# Side-chain changes in a nanobody modelled against a halobacterial lipoyl-binding domain

The target is a lipoyl-binding domain-containing protein from Halobacteria, possibly a single domain of it, with the sequence: MREPGAMTDGTDRAAVTLAEWPDDADADEGVVVNWFAREGAHVDADASLCEVQIEKVSVDVLAPVAGTLTEVVAAEDAEFARGDTLAWISPDAG

The binder is a 114-residue nanobody (VHH), with the starting sequence: DVQLQESGGGLVQAGGSLRLSCAASGSISSLYSMGWWRQAPGKEREFVARIRKDGDTRLADSVKGRFTISIDSAENTLALQMNRLKPEDTAVYYCFAGDGKKYWGQGTQVTVSS

The two are predicted to dock like this:
């Protein structure tokens, strides 16, 4: 079962993105500071997968669905733009 | 679930040192990423440092050269050595760990007086 806001690329994978950007930030870019899960790990929906910084604000990026974290696209210290995929999840079988 | 407990906080004069420890209920060697963040009253949460299982570390720019993060596998603890402390380092320090799920402790207060 997919949650609202989950994005896929036309394969059976869900994209991990920063869903809500801080309202006061003018920046369209952020940086990944921590991952709390590694490739191959199972994650629950809404689990905090990583922490990012946008300007001086730290925000948790949450898993859109439960599944296996199959690929980390933006590693720690990577910069990313608004809308970029940070990782991919293979959702649990329904 | 992993339970984390911080210790080692206290009051210290500017320029002094403190060593924080974080004890884990399970084997710390099985965790993916471990580290510290802090929060001062009225401020946003700030990343401080993390160390990975393979020993790779990252420190925030504000603490580089002053803080060192390490794991003591024999004691099953995560440590943060804080040197040359400044009043702006005053905060509650929380350790965190990840294994597909984020855990963090209750925090320990560090107060640096001028």
């Amino acid at each position: 079962m997919r949650e609202p806001g989950a994005m896929t690329d036309g394969t059976d994978r869900a994209a991990v993105t920063l869903a809500e950007w801080p309202d006061d930030a003018d920046a369209d870019e952020g940086v990944v500071v921590n991952w709390f899960a590694r490739e191959g790990a199972h994650v629950d929906a809404d689990a905090s997968l990583c922490e990012v910084q946008i300007e001086k604000v730290s925000v948790d990026v949450l898993a859109p669905v439960a599944g296996t974290l199959t690929e980390v696209v933006a590693a720690e210290d990577a910069e990313f733009a608004r809308g970029d995929t940070l990782a991919w999840i293979s959702p649990d079988a329904g | 679930d992993v339970q984390l407990q911080e210790s080692g906080g206290g009051l210290v004069q500017a320029g002094g040192s403190l060593r924080l420890s974080c004890a884990a209920s399970g084997s710390i060697s099985s965790l993916y990423s471990m580290g510290w963040w802090r929060q001062a009253p009225g401020k946003e949460r700030e990343f401080v440092a993390r160390i990975r299982k393979d020993g790779d570390t990252r420190l925030a720019d504000s603490v580089k050269g002053r803080f060192t993060i390490s794991i003591d596998s024999a004691e099953n603890t995560l440590a943060l050595q804080m040197n040359r402390l400044k009043p702006e380092d005053t905060a509650v320090y929380y350790c965190f760990a990840g294994d597909g799920k984020k855990y963090w402790g209750q925090g320990t207060q560090v107060t640096v007086s001028s």

The site spans the target's strand residues V33 to W35 and loop residues F36 to R38, flanked by its acidic E51, D60, E76 and D77. Initially, the binder's CDR1 and CDR3 gather around target F36, CDR2 reaches E76 and D77, and framework R45 pairs with E51 and D60. Numbering is sequential along each chain and follows no antibody scheme.

All structures and effects described here come from computation rather than experiment. Every change is made in the binder, and each mutant is compared with the parent sequence, the best design up to that point.

## R58->Y/K102->W

R58 in CDR2 rests on target V33 and forms a salt bridge with D77, while K102 in CDR3 lies against target F36 and S48 and pairs with D60. Once R58->Y/K102->W is introduced, the nanobody is predicted to become a much weaker binder. No reliable binding arrangement emerges. Trading two charge pairs for bulky rings may be responsible, although their shares cannot be separated.

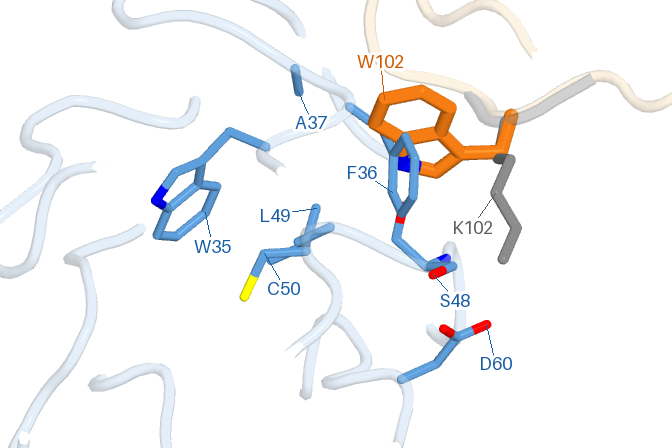
K102->W near target F36, S48 and D60, with the old side chain gray, the new one orange and target residues blue. Dashes in these pictures mark polar contacts in a single prediction; the text follows the consensus of the predictions, so the two can differ.

## R58->K

Here R58, the partner of target V33 and D77, is changed alone. Provided R58->K is present, the binder's modelled hold on the target tightens, and this mutant becomes the parent sequence. Lysine retains the D77 salt bridge and donates a hydrogen bond to the V33 backbone. Its compact charged tip probably serves both partners more readily than the broad guanidinium group does.

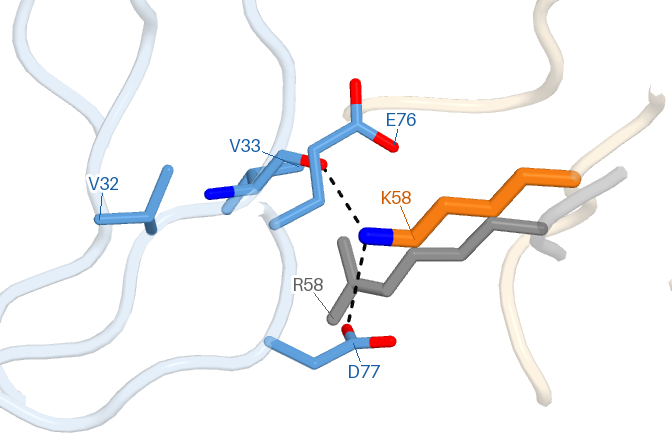
R58->K beside target V33, E76 and D77.

## Y32->S/S33->T/K102->S

In CDR1, Y32 covers target F36, A37 and R38, and S33 grazes N34 and W35; K102 contacts target F36, S48 and D60. Against the target, Y32->S/S33->T/K102->S makes for a far worse predicted binder. Its placement is uncertain. Two serines plausibly leave too little surface to enclose target F36.

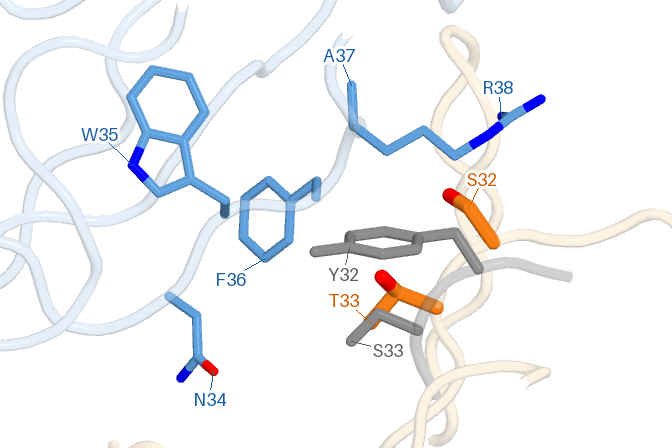
Y32->S/S33->T along target N34 to R38.

## R52->F

R52 in CDR2 forms a salt bridge with target E76. For the R52->F mutant, the computed strength of binding shrinks sharply. The nanobody shifts, setting F52 against target A37 and R38. Binder Y32 leaves R38 to reach target V43 and the H42 backbone, S33 bonds to the target's F36 backbone, and R45 loses target D60. With these neighbours, the new contacts apparently fail to repay two lost salt bridges.

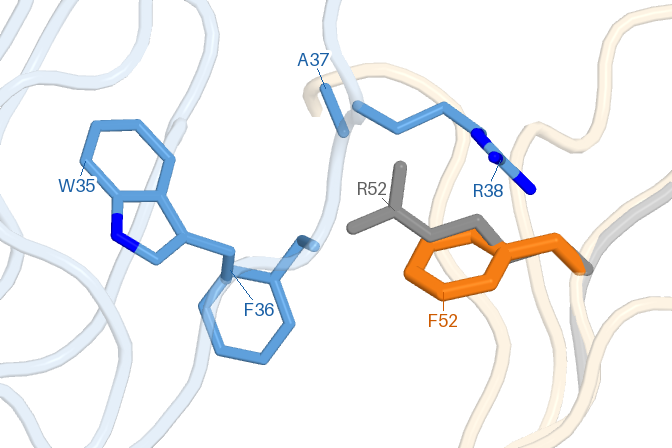
R52->F near target F36, A37 and R38.

## S33->G/K101->F

S33 only brushes target N34 and W35, as K101 in CDR3 does target D44. Once S33->G/K101->F is introduced, the design is expected to become a weaker binder. G33 makes only glancing contact, and F101 lies against target D44. Binder F47 loses target N34, D99 loses its backbone bond to target F36, and K53 approaches the like-charged target R38. An aromatic ring is probably a poor partner for a carboxylate, though glycine may also loosen CDR1.

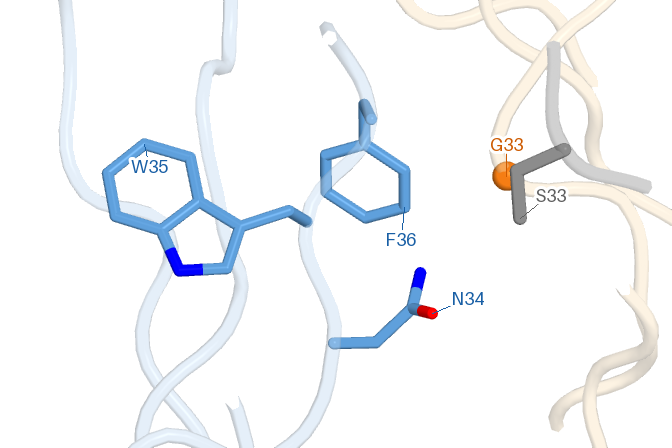
S33->G beside target N34, W35 and F36.

## F96->L/K102->R

F96 in CDR3 sits against target N34 and F36, and K102 touches target F36, S48 and D60. Provided F96->L/K102->R is present, the predicted hold on the target loosens. R102 reproduces the lysine contacts, whereas L96 keeps F36 but loses N34. The smaller, non-aromatic side chain at 96 is thus the likelier cause, although neither change is tested alone.

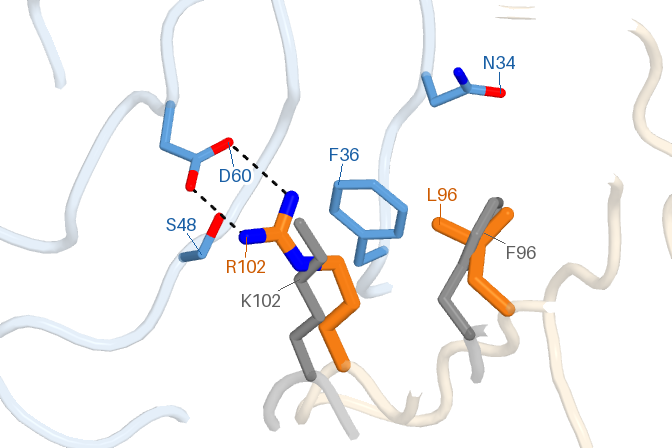
F96->L/K102->R among target N34, F36, S48 and D60.

## R50->Y/K58->M

In CDR2, R50 pairs with target E76, and K58 engages target D77 and the V33 backbone. Against the target, R50->Y/K58->M makes for a much worse binder in the prediction. The complex has no dependable geometry, probably because neither replacement offers a positive charge to this acidic patch.

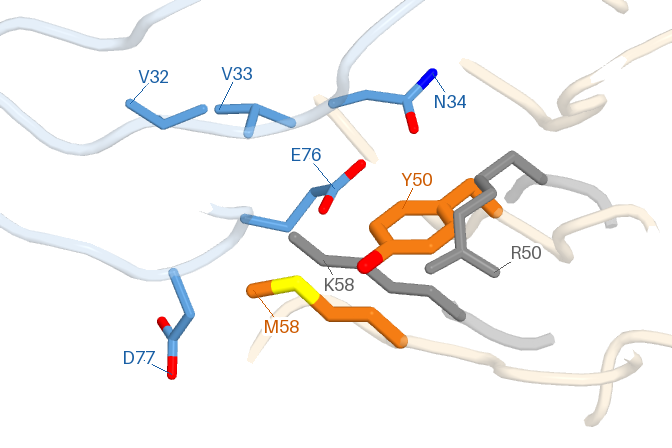
R50->Y/K58->M facing target V33, N34, E76 and D77.

## G98->L

G98 in CDR3 lies just within reach of target F36. For the G98->L mutant, the expected strength of binding falls steeply, and no convincing docking is found. Glycine's sparse contact may reflect a lack of room for a side chain, or a backbone conformation that other residues adopt poorly.

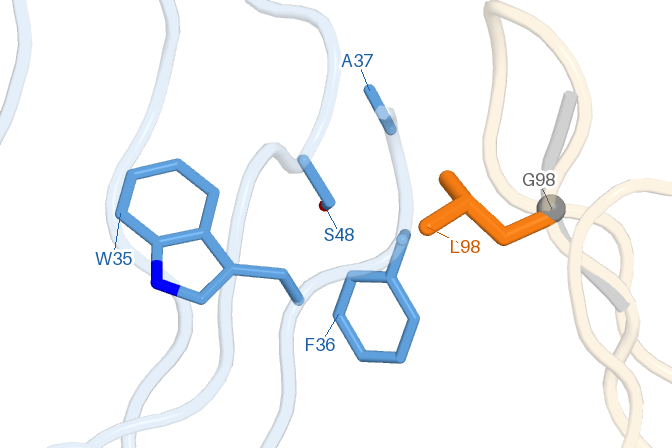
G98->L near target W35, F36, A37 and S48.

## Y32->F/R50->Q/G98->R

Y32 lies over target F36 to R38, R50 pairs with target E76, and G98 skims target F36. Once Y32->F/R50->Q/G98->R is introduced, the nanobody is computed to become a far weaker binder. Its orientation is unresolved. Replacing G98 may suffice to explain this, so little can be inferred about the lost hydroxyl or the lost charge.

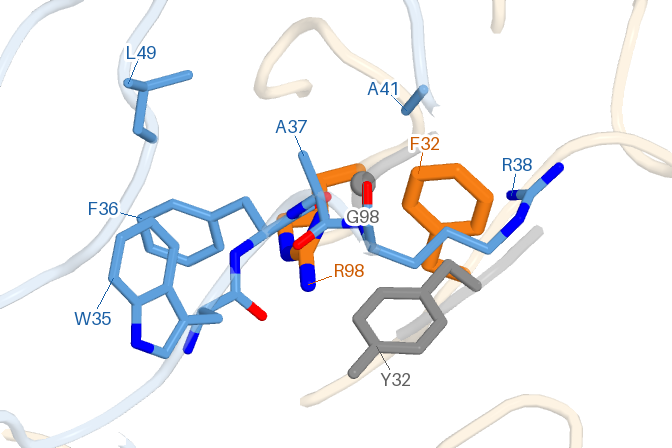
Y32->F/G98->R around target F36, A37 and R38.

## F96->Y/K102->V

F96 contacts target N34 and F36, while K102 spans target F36, S48 and D60. Provided F96->Y/K102->V is present, the modelled hold stays about the same, and the parent sequence is retained. Y96 remains on F36 and hydrogen-bonds to N34, V102 touches only F36, and binder D99 loses its backbone bond to that residue. The new hydrogen bond may offset the losses, or the D60 salt bridge may contribute little.

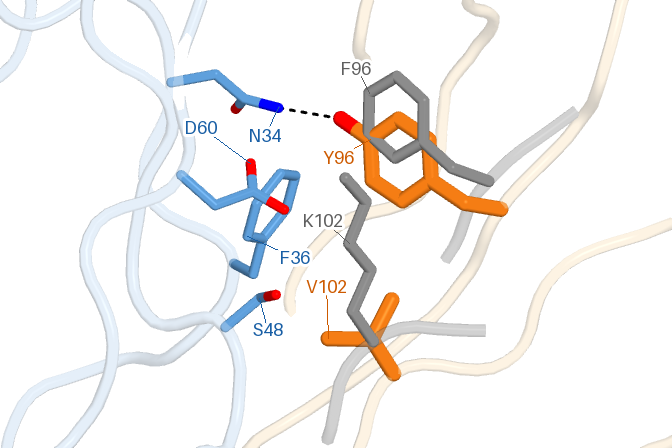
F96->Y/K102->V among target N34, F36, S48 and D60.

## G98->S

G98, at the edge of target F36, now receives a small polar side chain. Against the target, G98->S makes for a far worse predicted binder. Serine meets F36 and hydrogen-bonds to its backbone, but binder D99 loses its own bond there and F96 loses target N34. Even this small addition seems to displace CDR3.

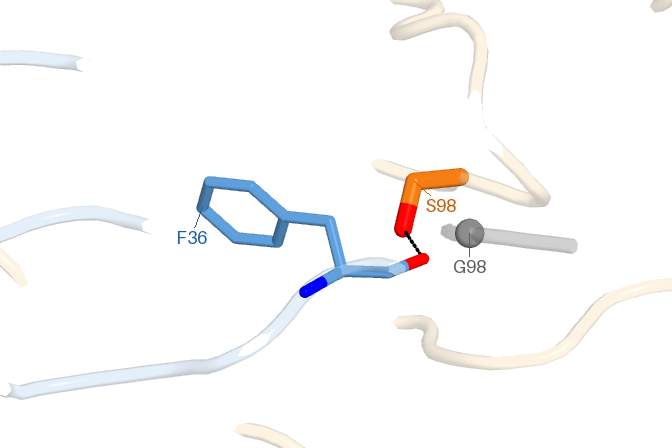
G98->S beside target F36.

## G98->V

The same glycine, scarcely in contact with target F36, is exchanged for a branched residue. For the G98->V mutant, the computed strength of binding drops greatly. Valine rests on F36, the same D99 and F96 contacts disappear, and binder K53 nears target R38. Since polar and nonpolar replacements fare alike, the constraint probably concerns space or backbone shape.

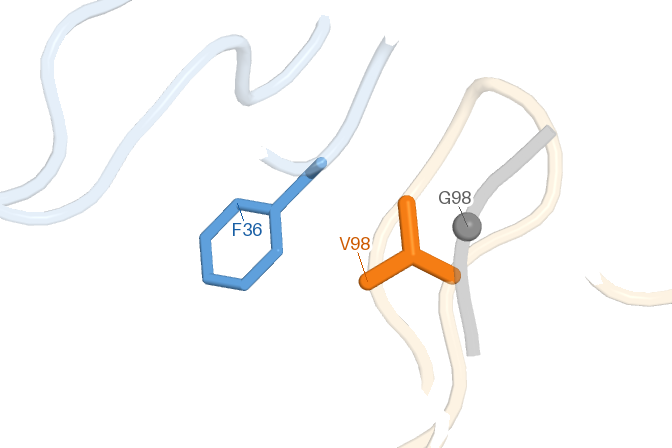
G98->V beside target F36.

## K101->R/K102->L

K101 grazes target D44, and K102 touches target F36 and S48 while pairing with D60. Once K101->R/K102->L is introduced, the nanobody is predicted to become a tighter binder, and both changes enter the parent sequence. R101 has no persistent target contact, L102 lies on target F36, and binder R50 gains target N34. Leucine plausibly suits the aromatic ring well, although its effect is not isolated. The D60 salt bridge proves dispensable here, as does the D99 backbone bond, so losing that bond is unlikely to explain the G98 results by itself.

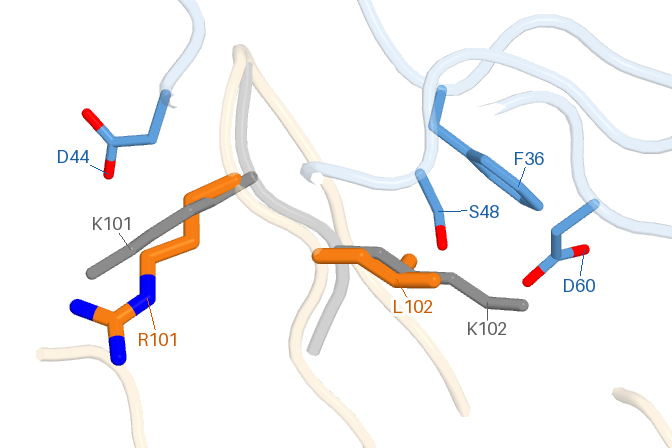
K101->R/K102->L near target F36, D44, S48 and D60.

## R50->Y/K58->I/G98->L

R50 contacts target N34 and E76, K58 engages target V33 and D77, and G98 borders target F36. Provided R50->Y/K58->I/G98->L is present, the expected hold loosens greatly. No trustworthy complex is obtained. The mutant removes two salt bridges and includes a G98 change already damaging alone, so several causes are possible.

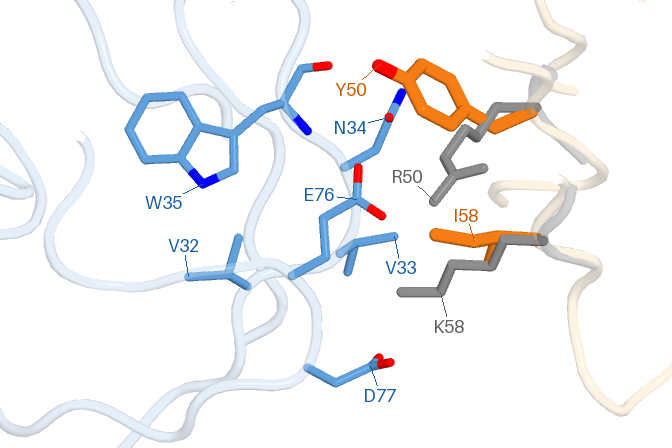
R50->Y/K58->I facing target V33, N34, E76 and D77.

## L31->F/R50->L/F96->Q

L31 in CDR1 has no lasting target contact, R50 meets target N34 and E76, and F96 rests on target F36. Against the target, L31->F/R50->L/F96->Q makes for a much worse computed binder. Its position cannot be assigned with confidence. A nonpolar residue in place of a charge partner and a polar one in place of a ring probably both mismatch the surface.

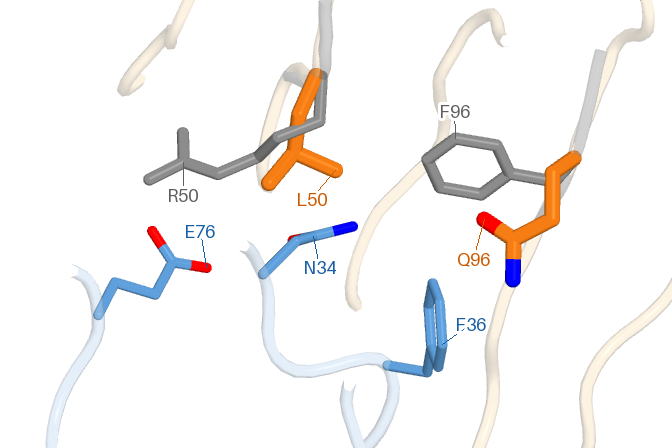
R50->L/F96->Q near target N34, F36 and E76.

## Y32->D/K58->V/G100->Q

Y32 covers target W35 to R38, K58 binds target V33 and D77, and G100 in CDR3 lightly touches target F36, A37, A41 to D44, and A47. For the Y32->D/K58->V/G100->Q mutant, the predicted strength of binding shrinks drastically. The model settles on no clear arrangement. Lost aromatic surface, lost charge and crowding at position 100 could each contribute.

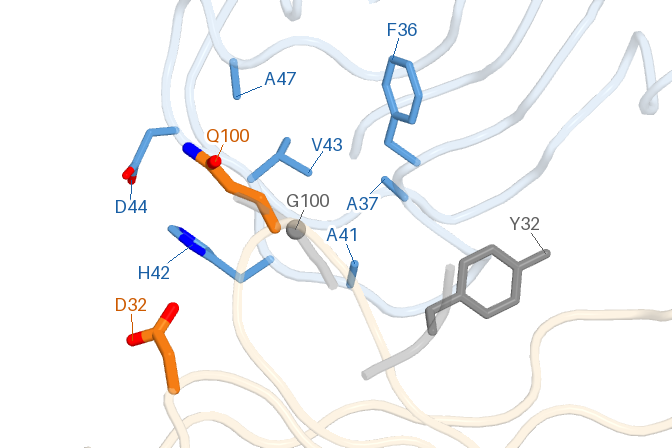
Y32->D/G100->Q near target F36, A37, H42 and D44.

## S33->I/R52->F/K53->D

In the current parent sequence, S33 hydrogen-bonds to target N34, R52 pairs with target E76, and K53 in CDR2 has no stable contact. Once S33->I/R52->F/K53->D is introduced, the design is expected to become a tighter binder, and all three changes are carried forward. I33 lies on target F36, F52 covers F36 to R38, and D53 forms a salt bridge with R38, which binder D54 also meets. Y32 moves off target F36 and R38 to A41 and the H42 backbone.

R52->F was strongly unfavorable alone, so its context evidently matters. I33 may fill the space beside target F36 while D53 turns possible repulsion from R38 into attraction, but no single change can be credited.

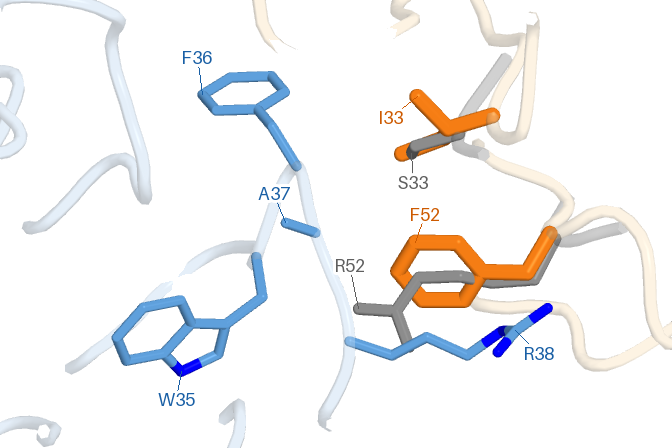
S33->I/R52->F against target F36, A37 and R38.

## Y32->L/I33->V/K58->E

Y32 touches target A37 and A41 and bonds to the H42 backbone, I33 rests on target F36, and K58 engages target V33, E76 and D77. Provided Y32->L/I33->V/K58->E is present, the modelled hold loosens severely. No credible placement remains. Glutamate is likely repelled by the two target carboxylates, and the smaller CDR1 residues probably give up useful surface.

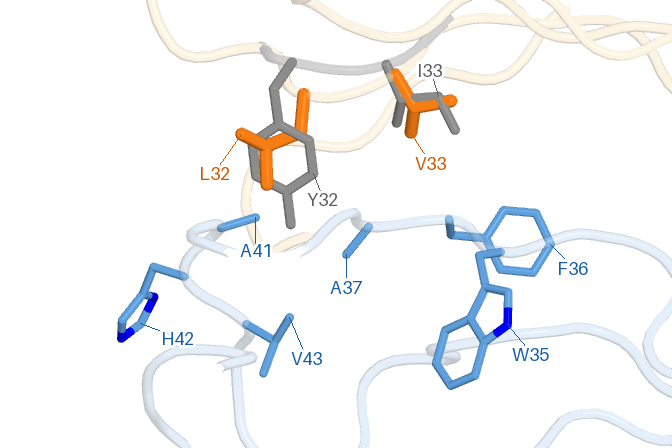
Y32->L/I33->V near target F36, A37, A41 and H42.

## The resulting design and the preferences of the site

The best design overall carries S33->I/R52->F/K53->D/R58->K/K101->R/K102->L. It is predicted to bind far better than the starting nanobody, with a confidently modelled interface, and has the sequence: DVQLQESGGGLVQAGGSLRLSCAASGSISSLYIMGWWRQAPGKEREFVARIFDDGDTKLADSVKGRFTISIDSAENTLALQMNRLKPEDTAVYYCFAGDGRLYWGQGTQVTVSS

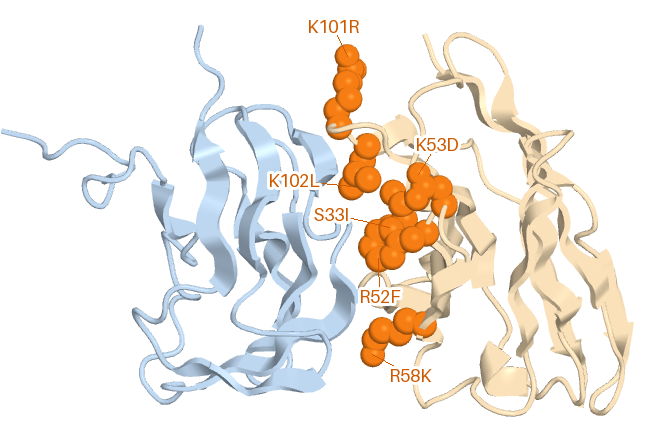
The final complex, with the target pale blue, the binder pale orange and side chains that differ from the start as orange spheres.

The predictions favor a nonpolar enclosure for target F36, supplied by binder I33, F52, F96, L102 and framework W37, which also hydrogen-bonds to target E51. Tyrosine appears tolerable at position 96 when accompanied by V102. Around this core, binder F47 covers target V33 and N34, while Y32 and G100 bond to the target backbone at H42 and D44, respectively.

The favored charges differ between the two sides of the site. Target E76 and D77 are matched by binder R50 and K58, with lysine preferred to arginine at 58. Target R38 is matched by binder D53 and D54, whereas a salt bridge from position 102 to target D60 is unnecessary.

The clearest thing to avoid is a side chain at position 98, where every replacement for glycine lowers predicted binding greatly. The predictions also disfavor replacing Y32 or removing the positive charge at 50 or 58, although these changes occur only in combinations. Phenylalanine at 52 is disfavored as a lone change and favored in the company of I33 and D53.